User: The target is a bacterial DUF4327 domain-containing protein: MSPMSLQTVPSTPSAPSTPSIRYSIDVIQEEARQLVEKGVVSRQQPIYVLCQYIPAREWVCVECELELCDFLLRDRIGDLIGSEEWEND

The starting design is a 64-residue minibinder: SAFVEMMFERIFNTLLYMLMQSYSRMREKYRGESERELRARERRLIRMFRARMIRMYRAVRAAA

Predicted complex (target, then binder):
């Protein structure tokens, strides 16, 4: 049982596990990457096809995050996930 | 709630199709503009689409 030392937490934010941050750009990219690997979608398809695999209420958060990172729903999934073939394993 | 999900999905697909057509018309109408300017116009369209999608989702849920 590790000692409970609050002084050792680099930043003890009140909500480090806040669910409202679960749809960062990194999470969206990873979800899209896995769907491509499974053959469910392809890199040539537009990003908006991902909405079929994300619950409607979560899509609003996803779409907001995409906008913050300057992605449009008409952009390709390949543009979203980058060069998976030569960067990610 | 399966009915709500089906109704929202149908409405969402319709709005999404209209958004894509609006992107195409926008690029045709303003094809003399830079890519930066065109994308700025497209971002405004997506904001309108998102606001409409939120309103429709709320309306569908309220009707259920």
């Amino acid at each position: 049982m590790s000692p409970m030392s609050l002084q050792t937490v680099p930043s003890t934010p009140s909500a480090p596990s806040t669910p409202s941050i679960r749809y960062s750009i990194d999470v969206i990219q990873e979800e899209a990457r896995q769907l491509v690997e499974k053959g469910v979608v392809s890199r040539q398809q537009p990003i908006y096809v991902l909405c079929q695999y994300i619950p409607a209420r979560e899509w609003v958060c996803v779409e907001c995050e995409l906008e913050l990172c300057d992605f449009l729903l008409r952009d390709r999934i390949g543009d979203l996930i980058g060069s998976e073939e030569w960067e990610n394993d | 709630s399966a009915f709500v999900e089906m109704m929202f999905e149908r409405i969402f697909n319709t709005l999404l199709y209209m958004l894509m057509q609006s992107y195409s018309r926008m690029r045709e109408k303003y094809r003399g503009e830079s890519e930066r300017e065109l994308r700025a116009r497209e971002r405004r369209l997506i904001r309108m689409f998102r606001a409409r999608m939120i309103r429709m989702y709320r309306a569908v849920r309220a009707a259920a």

How does it sit?

Advisor: Every structure and change in binding described here is predicted, not measured. The binder's first helix lies against target Tyr48, Cys51, Ala56, Trp59 and Arg74. Its second runs from target Trp59 and Val60 past the acidic Glu63 and Glu67 to the loop spanning Asp70 to Asp75.

User: Binder Leu16, in the first helix, rests on target Tyr48. How does Leu16 to Val look for binding?

Advisor: Poor; predicted binding deteriorates. No reliable pose emerges, though valine may be too short to reach the target. The start remains the running best.

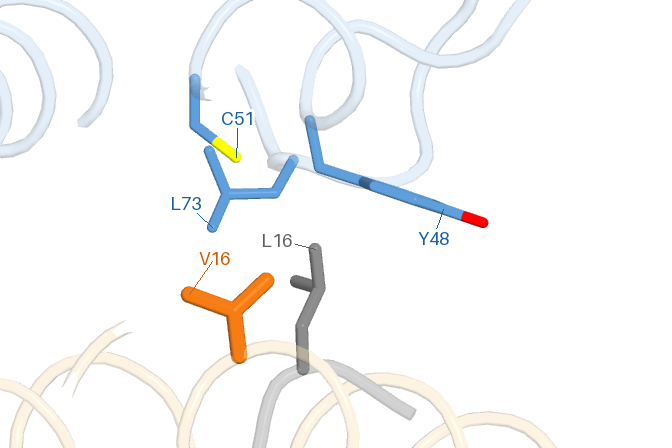
Leu16 to Val, with the old side chain gray, the new one orange, and target Tyr48, Cys51 and Leu73 blue. Each close-up shows one of several predicted models, with close polar atoms joined by dashes; a bond that most other predictions lack is treated as absent in the text.

User: Binder Arg39, in the second helix, hydrogen-bonds to the target's Asp70 backbone, touches Leu72 and pairs with Asp75, but sits near the positive Arg74. Does Arg39 to Trp gain or lose affinity?

Advisor: It loses predicted affinity, and its placement is uncertain. Losing the salt bridge probably outweighs any relief from repulsion.

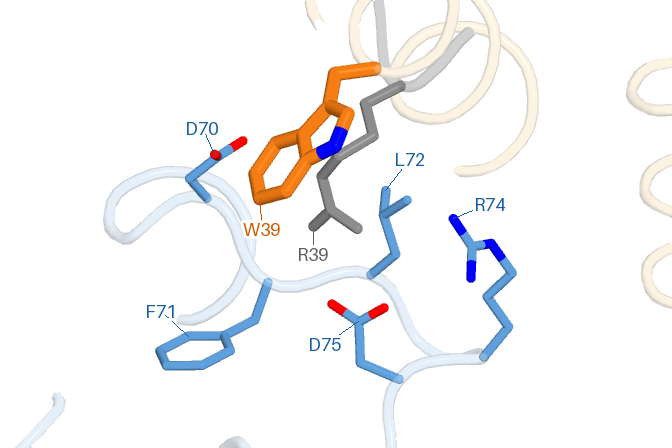
Arg39 to Trp, overlaid on the earlier pose, with target Asp70, Leu72, Arg74 and Asp75.

User: Binder Phe12, in the first helix, lies against target Cys51 and Trp59. Claim: Phe12 to Arg makes a better binder. Agree or disagree?

Advisor: Agree, it is predicted to bind far better and becomes the running best. Arginine keeps both contacts, adds target Ala56, and hydrogen-bonds to the backbone of target Cys51 and Ile54, which likely anchors the helix. Among other shifts, binder Leu16 moves from target Tyr48 to Cys51, and binder Tyr57 bonds to the target's Ala56 backbone.

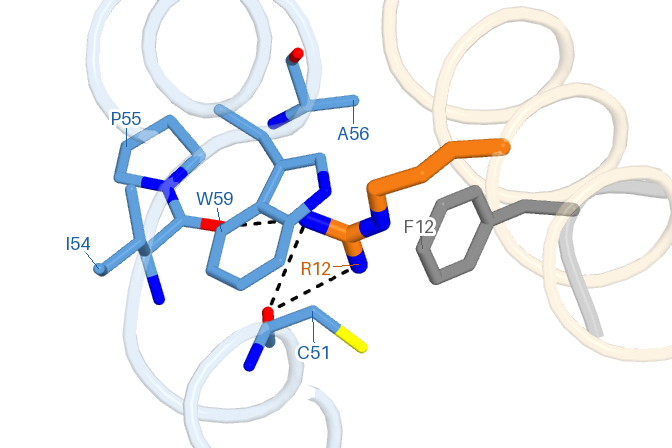
Phe12 to Arg, with target Cys51, Ile54, Ala56 and Trp59.

User: Binder Arg50, in the second helix, touches target Val60 and Cys64 and forms salt bridges with Glu63 and Glu67. Is binding preserved with Arg50 to Val?

Advisor: No, predicted binding is greatly reduced, with no dependable pose. A short, neutral side chain presumably leaves both glutamates without this partner.

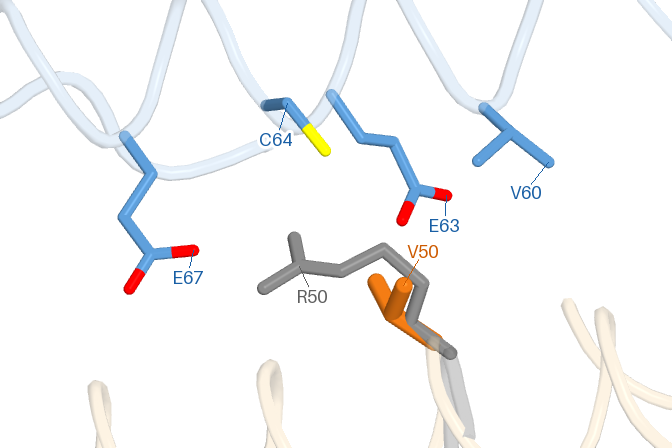
Arg50 to Val, overlaid on the earlier pose, with target Val60, Glu63, Cys64 and Glu67.

User: Binder Phe8, in the first helix, now only grazes target Ala56 and Arg57. Is Phe8 to Gln deleterious?

Advisor: No, it is predicted to be advantageous, and the swap is carried forward. Glutamine's own contact is just as marginal, so it explains little. The benefit may be indirect, as binder Ile46 gains target Leu72, and binder Met53 gains target Trp59 and Val60.

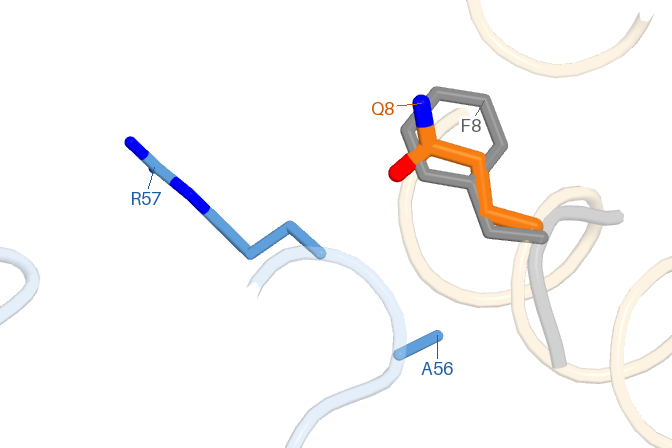
Phe8 to Gln, with target Ala56 and Arg57.

User: Binder Arg39 still holds target Asp70, Leu72 and Asp75. Will Arg39 to Tyr let the binder engage more strongly?

Advisor: No, much less strongly in the prediction, and without a settled pose. Like tryptophan, tyrosine lacks the positive charge that target Asp75 seems to favor.

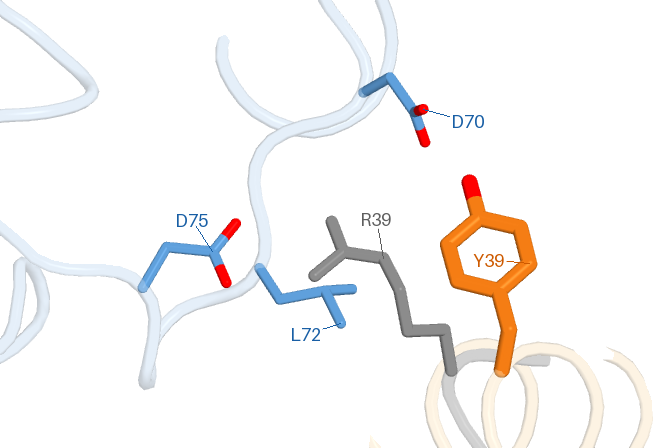
Arg39 to Tyr, overlaid on the earlier pose, with target Asp70, Leu72 and Asp75.

User: Binder Leu16 now nestles against target Cys51 and Trp59. How does Leu16 to Pro look?

Advisor: Very poor; computed binding deteriorates sharply. Proline touches target Tyr48 instead. Like valine, it probably fills the space badly, and it may also distort the helix.

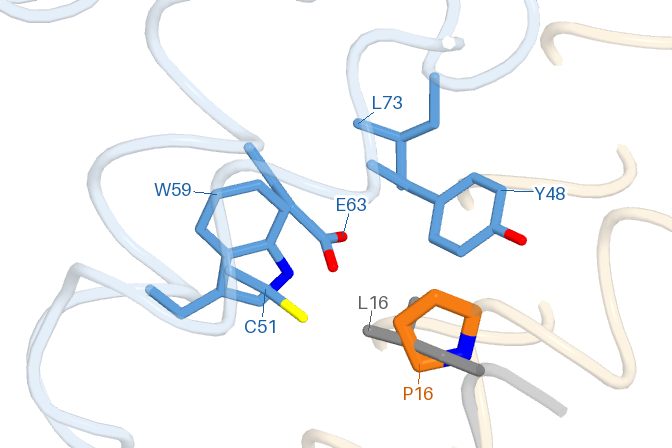
Leu16 to Pro, with target Tyr48, Cys51 and Trp59.

User: Binder Gln8 just brushes target Ala56 and Arg57. Explain whether Gln8 to Glu gains or loses affinity against the running best.

Advisor: It loses modelled affinity, so glutamine stays. Glutamate forms a salt bridge with target Arg57, but binder Met53 comes away from target Trp59 and Val60. The new charge pair may not repay that lost packing.

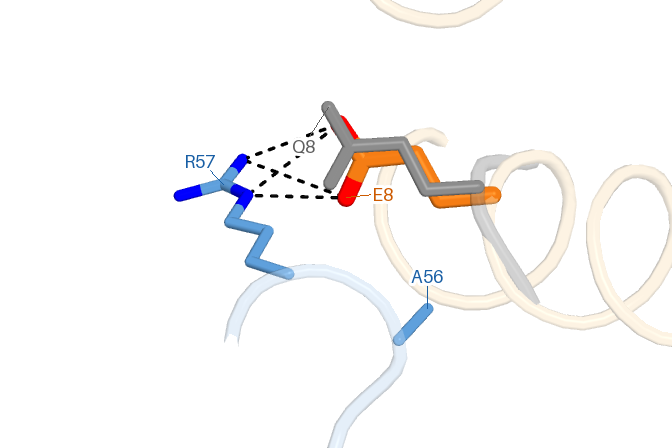
Gln8 to Glu, with target Ala56 and Arg57.

User: Binder Ile46, in the second helix, meets target Leu72 and Leu73. Claim: Ile46 to Tyr beats the running best. Agree or disagree?

Advisor: Disagree; it is expected to bind far worse. Tyrosine reaches target Glu63, Glu67 and Leu73 and hydrogen-bonds to the Glu63 backbone, while binder Arg50 loses its salt bridge to that residue. The bulky ring seems to displace a more valuable interaction.

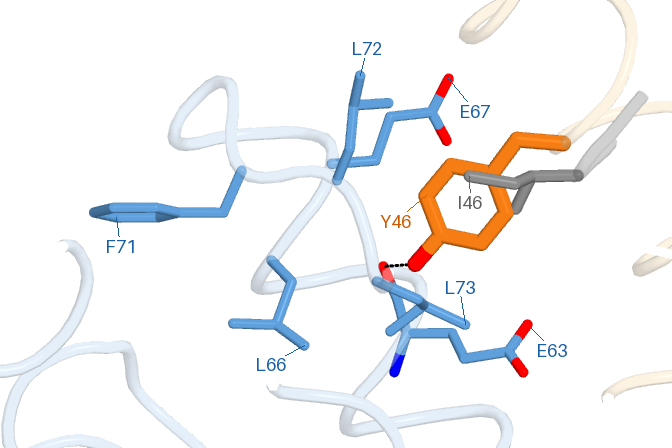
Ile46 to Tyr, with target Glu63, Glu67, Leu72 and Leu73.

User: In the running best, binder Arg50 pairs with target Glu63 and Glu67. Is binding preserved in the Arg50 to Gly mutant?

Advisor: No, computed binding falls steeply, and the mutant cannot be placed reliably. As with valine, the missing charge is the likely cause, and glycine may loosen the helix too.

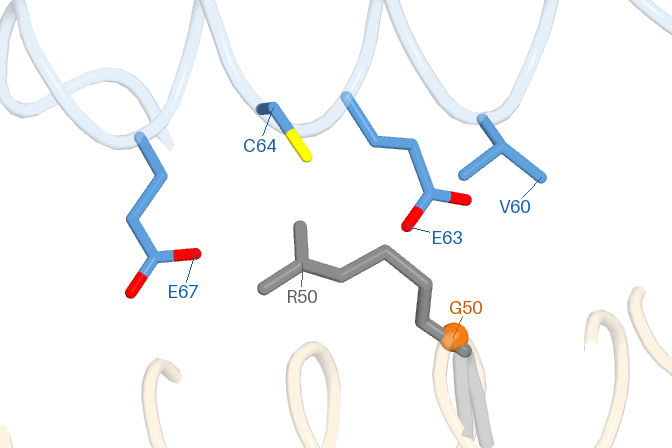
Arg50 to Gly, overlaid on the earlier pose, with target Glu63 and Glu67.

User: Binder Ile46 leans on target Leu72 and Leu73. Is Ile46 to Val deleterious?

Advisor: Yes, it is predicted to be severely so. Valine keeps no steady contact with the target. Although only one carbon smaller, it apparently falls short of the leucines.

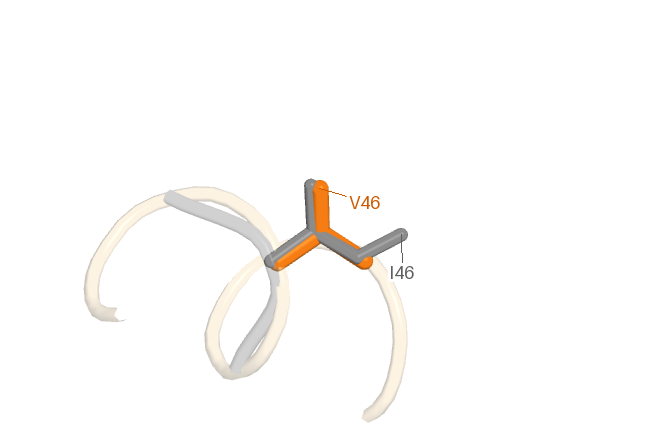
Ile46 to Val, with the old binder overlaid on the new pose and no target residue near enough to draw.

User: Binder Arg12 bonds to the backbone of target Cys51 and Ile54 and touches Ala56 and Trp59. Will Arg12 to Trp make the binder engage more strongly?

Advisor: No, far less strongly, as modelled. Tryptophan contacts target Cys51, Trp59 and Leu73 but makes neither backbone bond, suggesting that bulk cannot replace them.

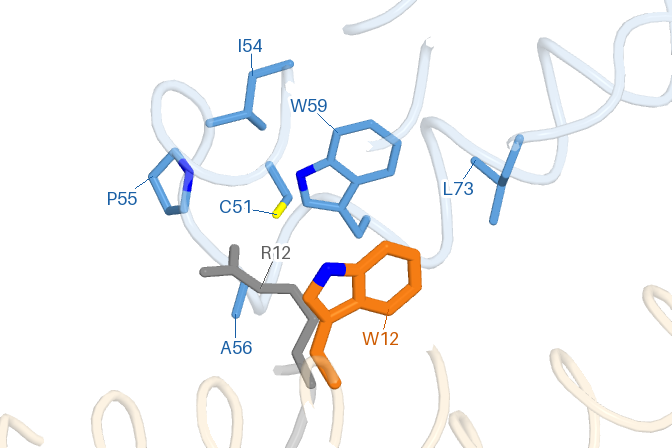
Arg12 to Trp, with target Cys51, Ile54, Trp59 and Leu73.

User: Binder Met53, in the second helix, covers target Trp59 and Val60. How does Met53 to Arg look?

Advisor: Poor; predicted binding weakens. Arginine trades that packing for a salt bridge with target Glu63, and binder Arg50 loses packing against target Val60 and Glu63. The two arginines may compete, leaving the hydrophobic patch less covered.

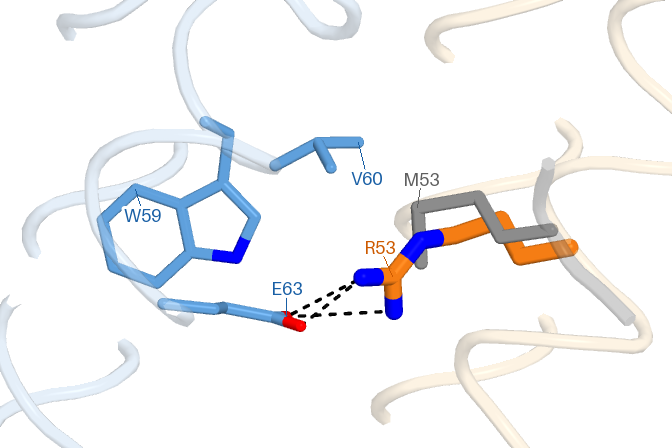
Met53 to Arg, with target Trp59, Val60 and Glu63.

User: Binder Arg47, in the second helix, forms a salt bridge with target Glu67. Does Arg47 to Asn gain or lose affinity?

Advisor: It loses a great deal of predicted affinity, and no trustworthy pose results. Asparagine, short and uncharged, probably cannot hold the glutamate.

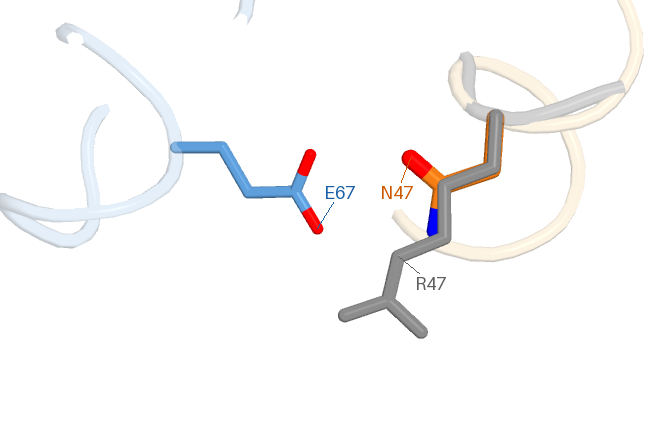
Arg47 to Asn, overlaid on the earlier pose, with target Glu67.

User: Take that same partner of target Glu67. Claim: Arg47 to Lys makes a better binder. Agree or disagree?

Advisor: Disagree; computed binding is about equal, and the running best keeps arginine. Lysine retains the salt bridge, suggesting that a positive charge on a long side chain is what counts.

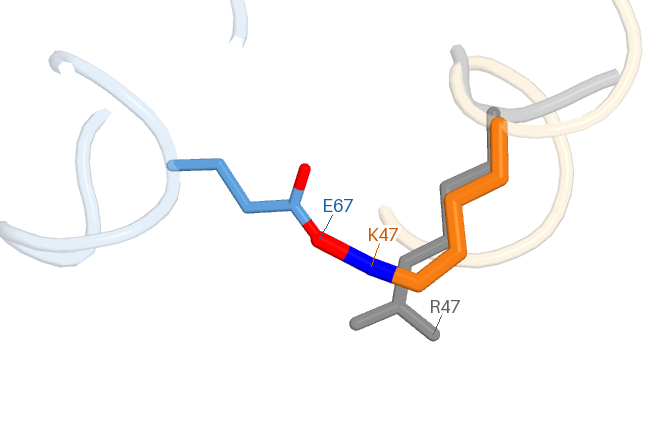
Arg47 to Lys, with target Glu67.

User: Binder Leu16 sits against target Cys51 and Trp59. Is binding preserved with Leu16 to Arg?

Advisor: No, it is predicted to drop heavily, with the pose unresolved. A charge probably fits badly against these nonpolar residues, whereas leucine offers both suitable size and chemistry.

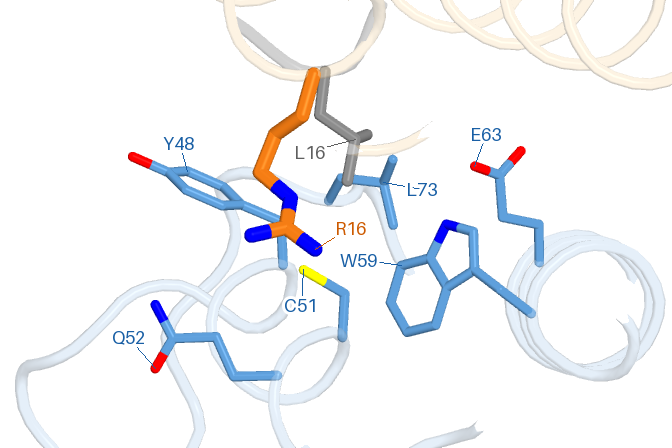
Leu16 to Arg, overlaid on the earlier pose, with target Tyr48, Cys51 and Trp59.

User: Binder Tyr23, in the first helix, rests against target Arg74. Is Tyr23 to Val deleterious?

Advisor: No, it improves predicted binding, and this mutant becomes the running best. Valine still touches target Arg74, and binder Arg43 gains contact with target Glu67. The smaller side chain may let the helices settle better, though the contacts give no clear explanation.

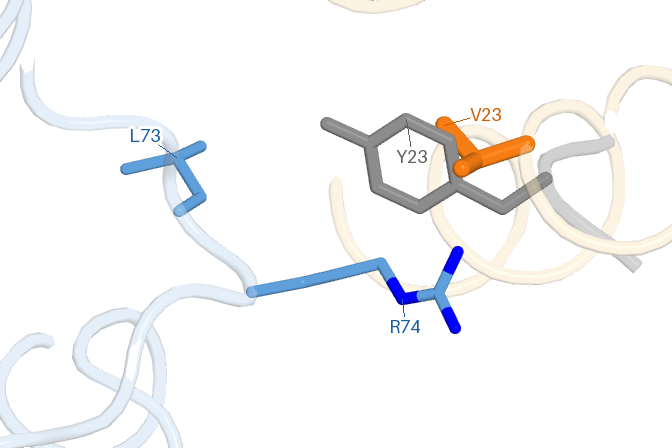
Tyr23 to Val, with target Leu73 and Arg74.

User: Binder Arg12 still grips the target backbone at Cys51 and Ile54. Will Arg12 to Ile strengthen engagement?

Advisor: No, it is expected to engage less strongly. Isoleucine touches target Cys51 and Trp59, while binder Leu16 loses the latter. As with phenylalanine and tryptophan, the absent backbone bonds are the likely cost.

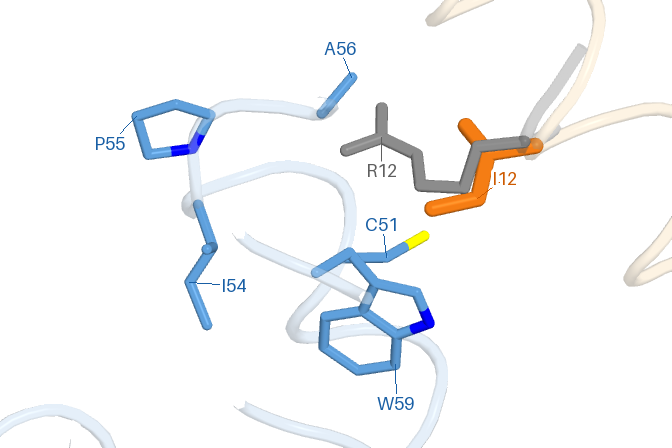
Arg12 to Ile, with target Cys51, Ile54 and Trp59.

User: Which design ranks best overall?

Advisor: The one combining Phe8 to Gln, Phe12 to Arg and Tyr23 to Val. It is predicted to bind far better than the start, with a confidently modelled interface.

Its sequence is: SAFVEMMQERIRNTLLYMLMQSVSRMREKYRGESERELRARERRLIRMFRARMIRMYRAVRAAA

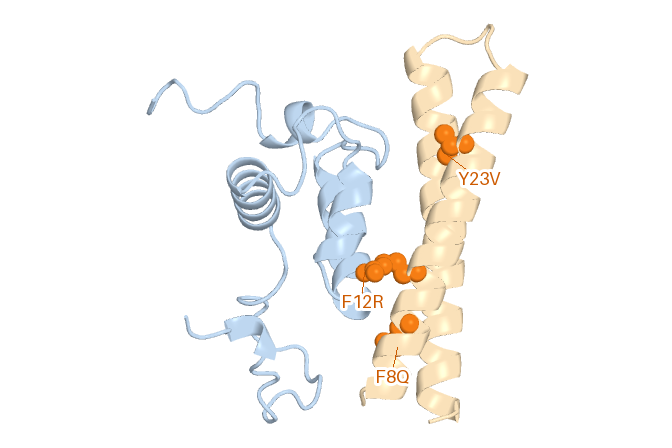
The whole complex, with the target pale blue, the binder pale orange, and binder Gln8, Arg12 and Val23 as orange spheres.

User: What does this target want from a binder?

Advisor: The predictions favor arginine at binder position 12, bonding to the backbone of target Cys51 and Ile54. They also favor long, positive side chains facing the target's acids: Arg39 for Asp75, arginine or lysine at 47 for Glu67, and Arg50 for Glu63 and Glu67.

Between these anchors, they prefer well-fitted hydrophobic residues: binder Leu16 on target Cys51 and Trp59, binder Ile46 on target Leu72 and Leu73, and binder Met53 on target Trp59. At the binder's edges, Gln8 and Val23 outrank the starting aromatics.

They argue against removing the binder's anchoring charges, shortening or enlarging Ile46, putting valine, proline or arginine at 16, and adding a salt bridge at 8 or 53 at the expense of hydrophobic packing.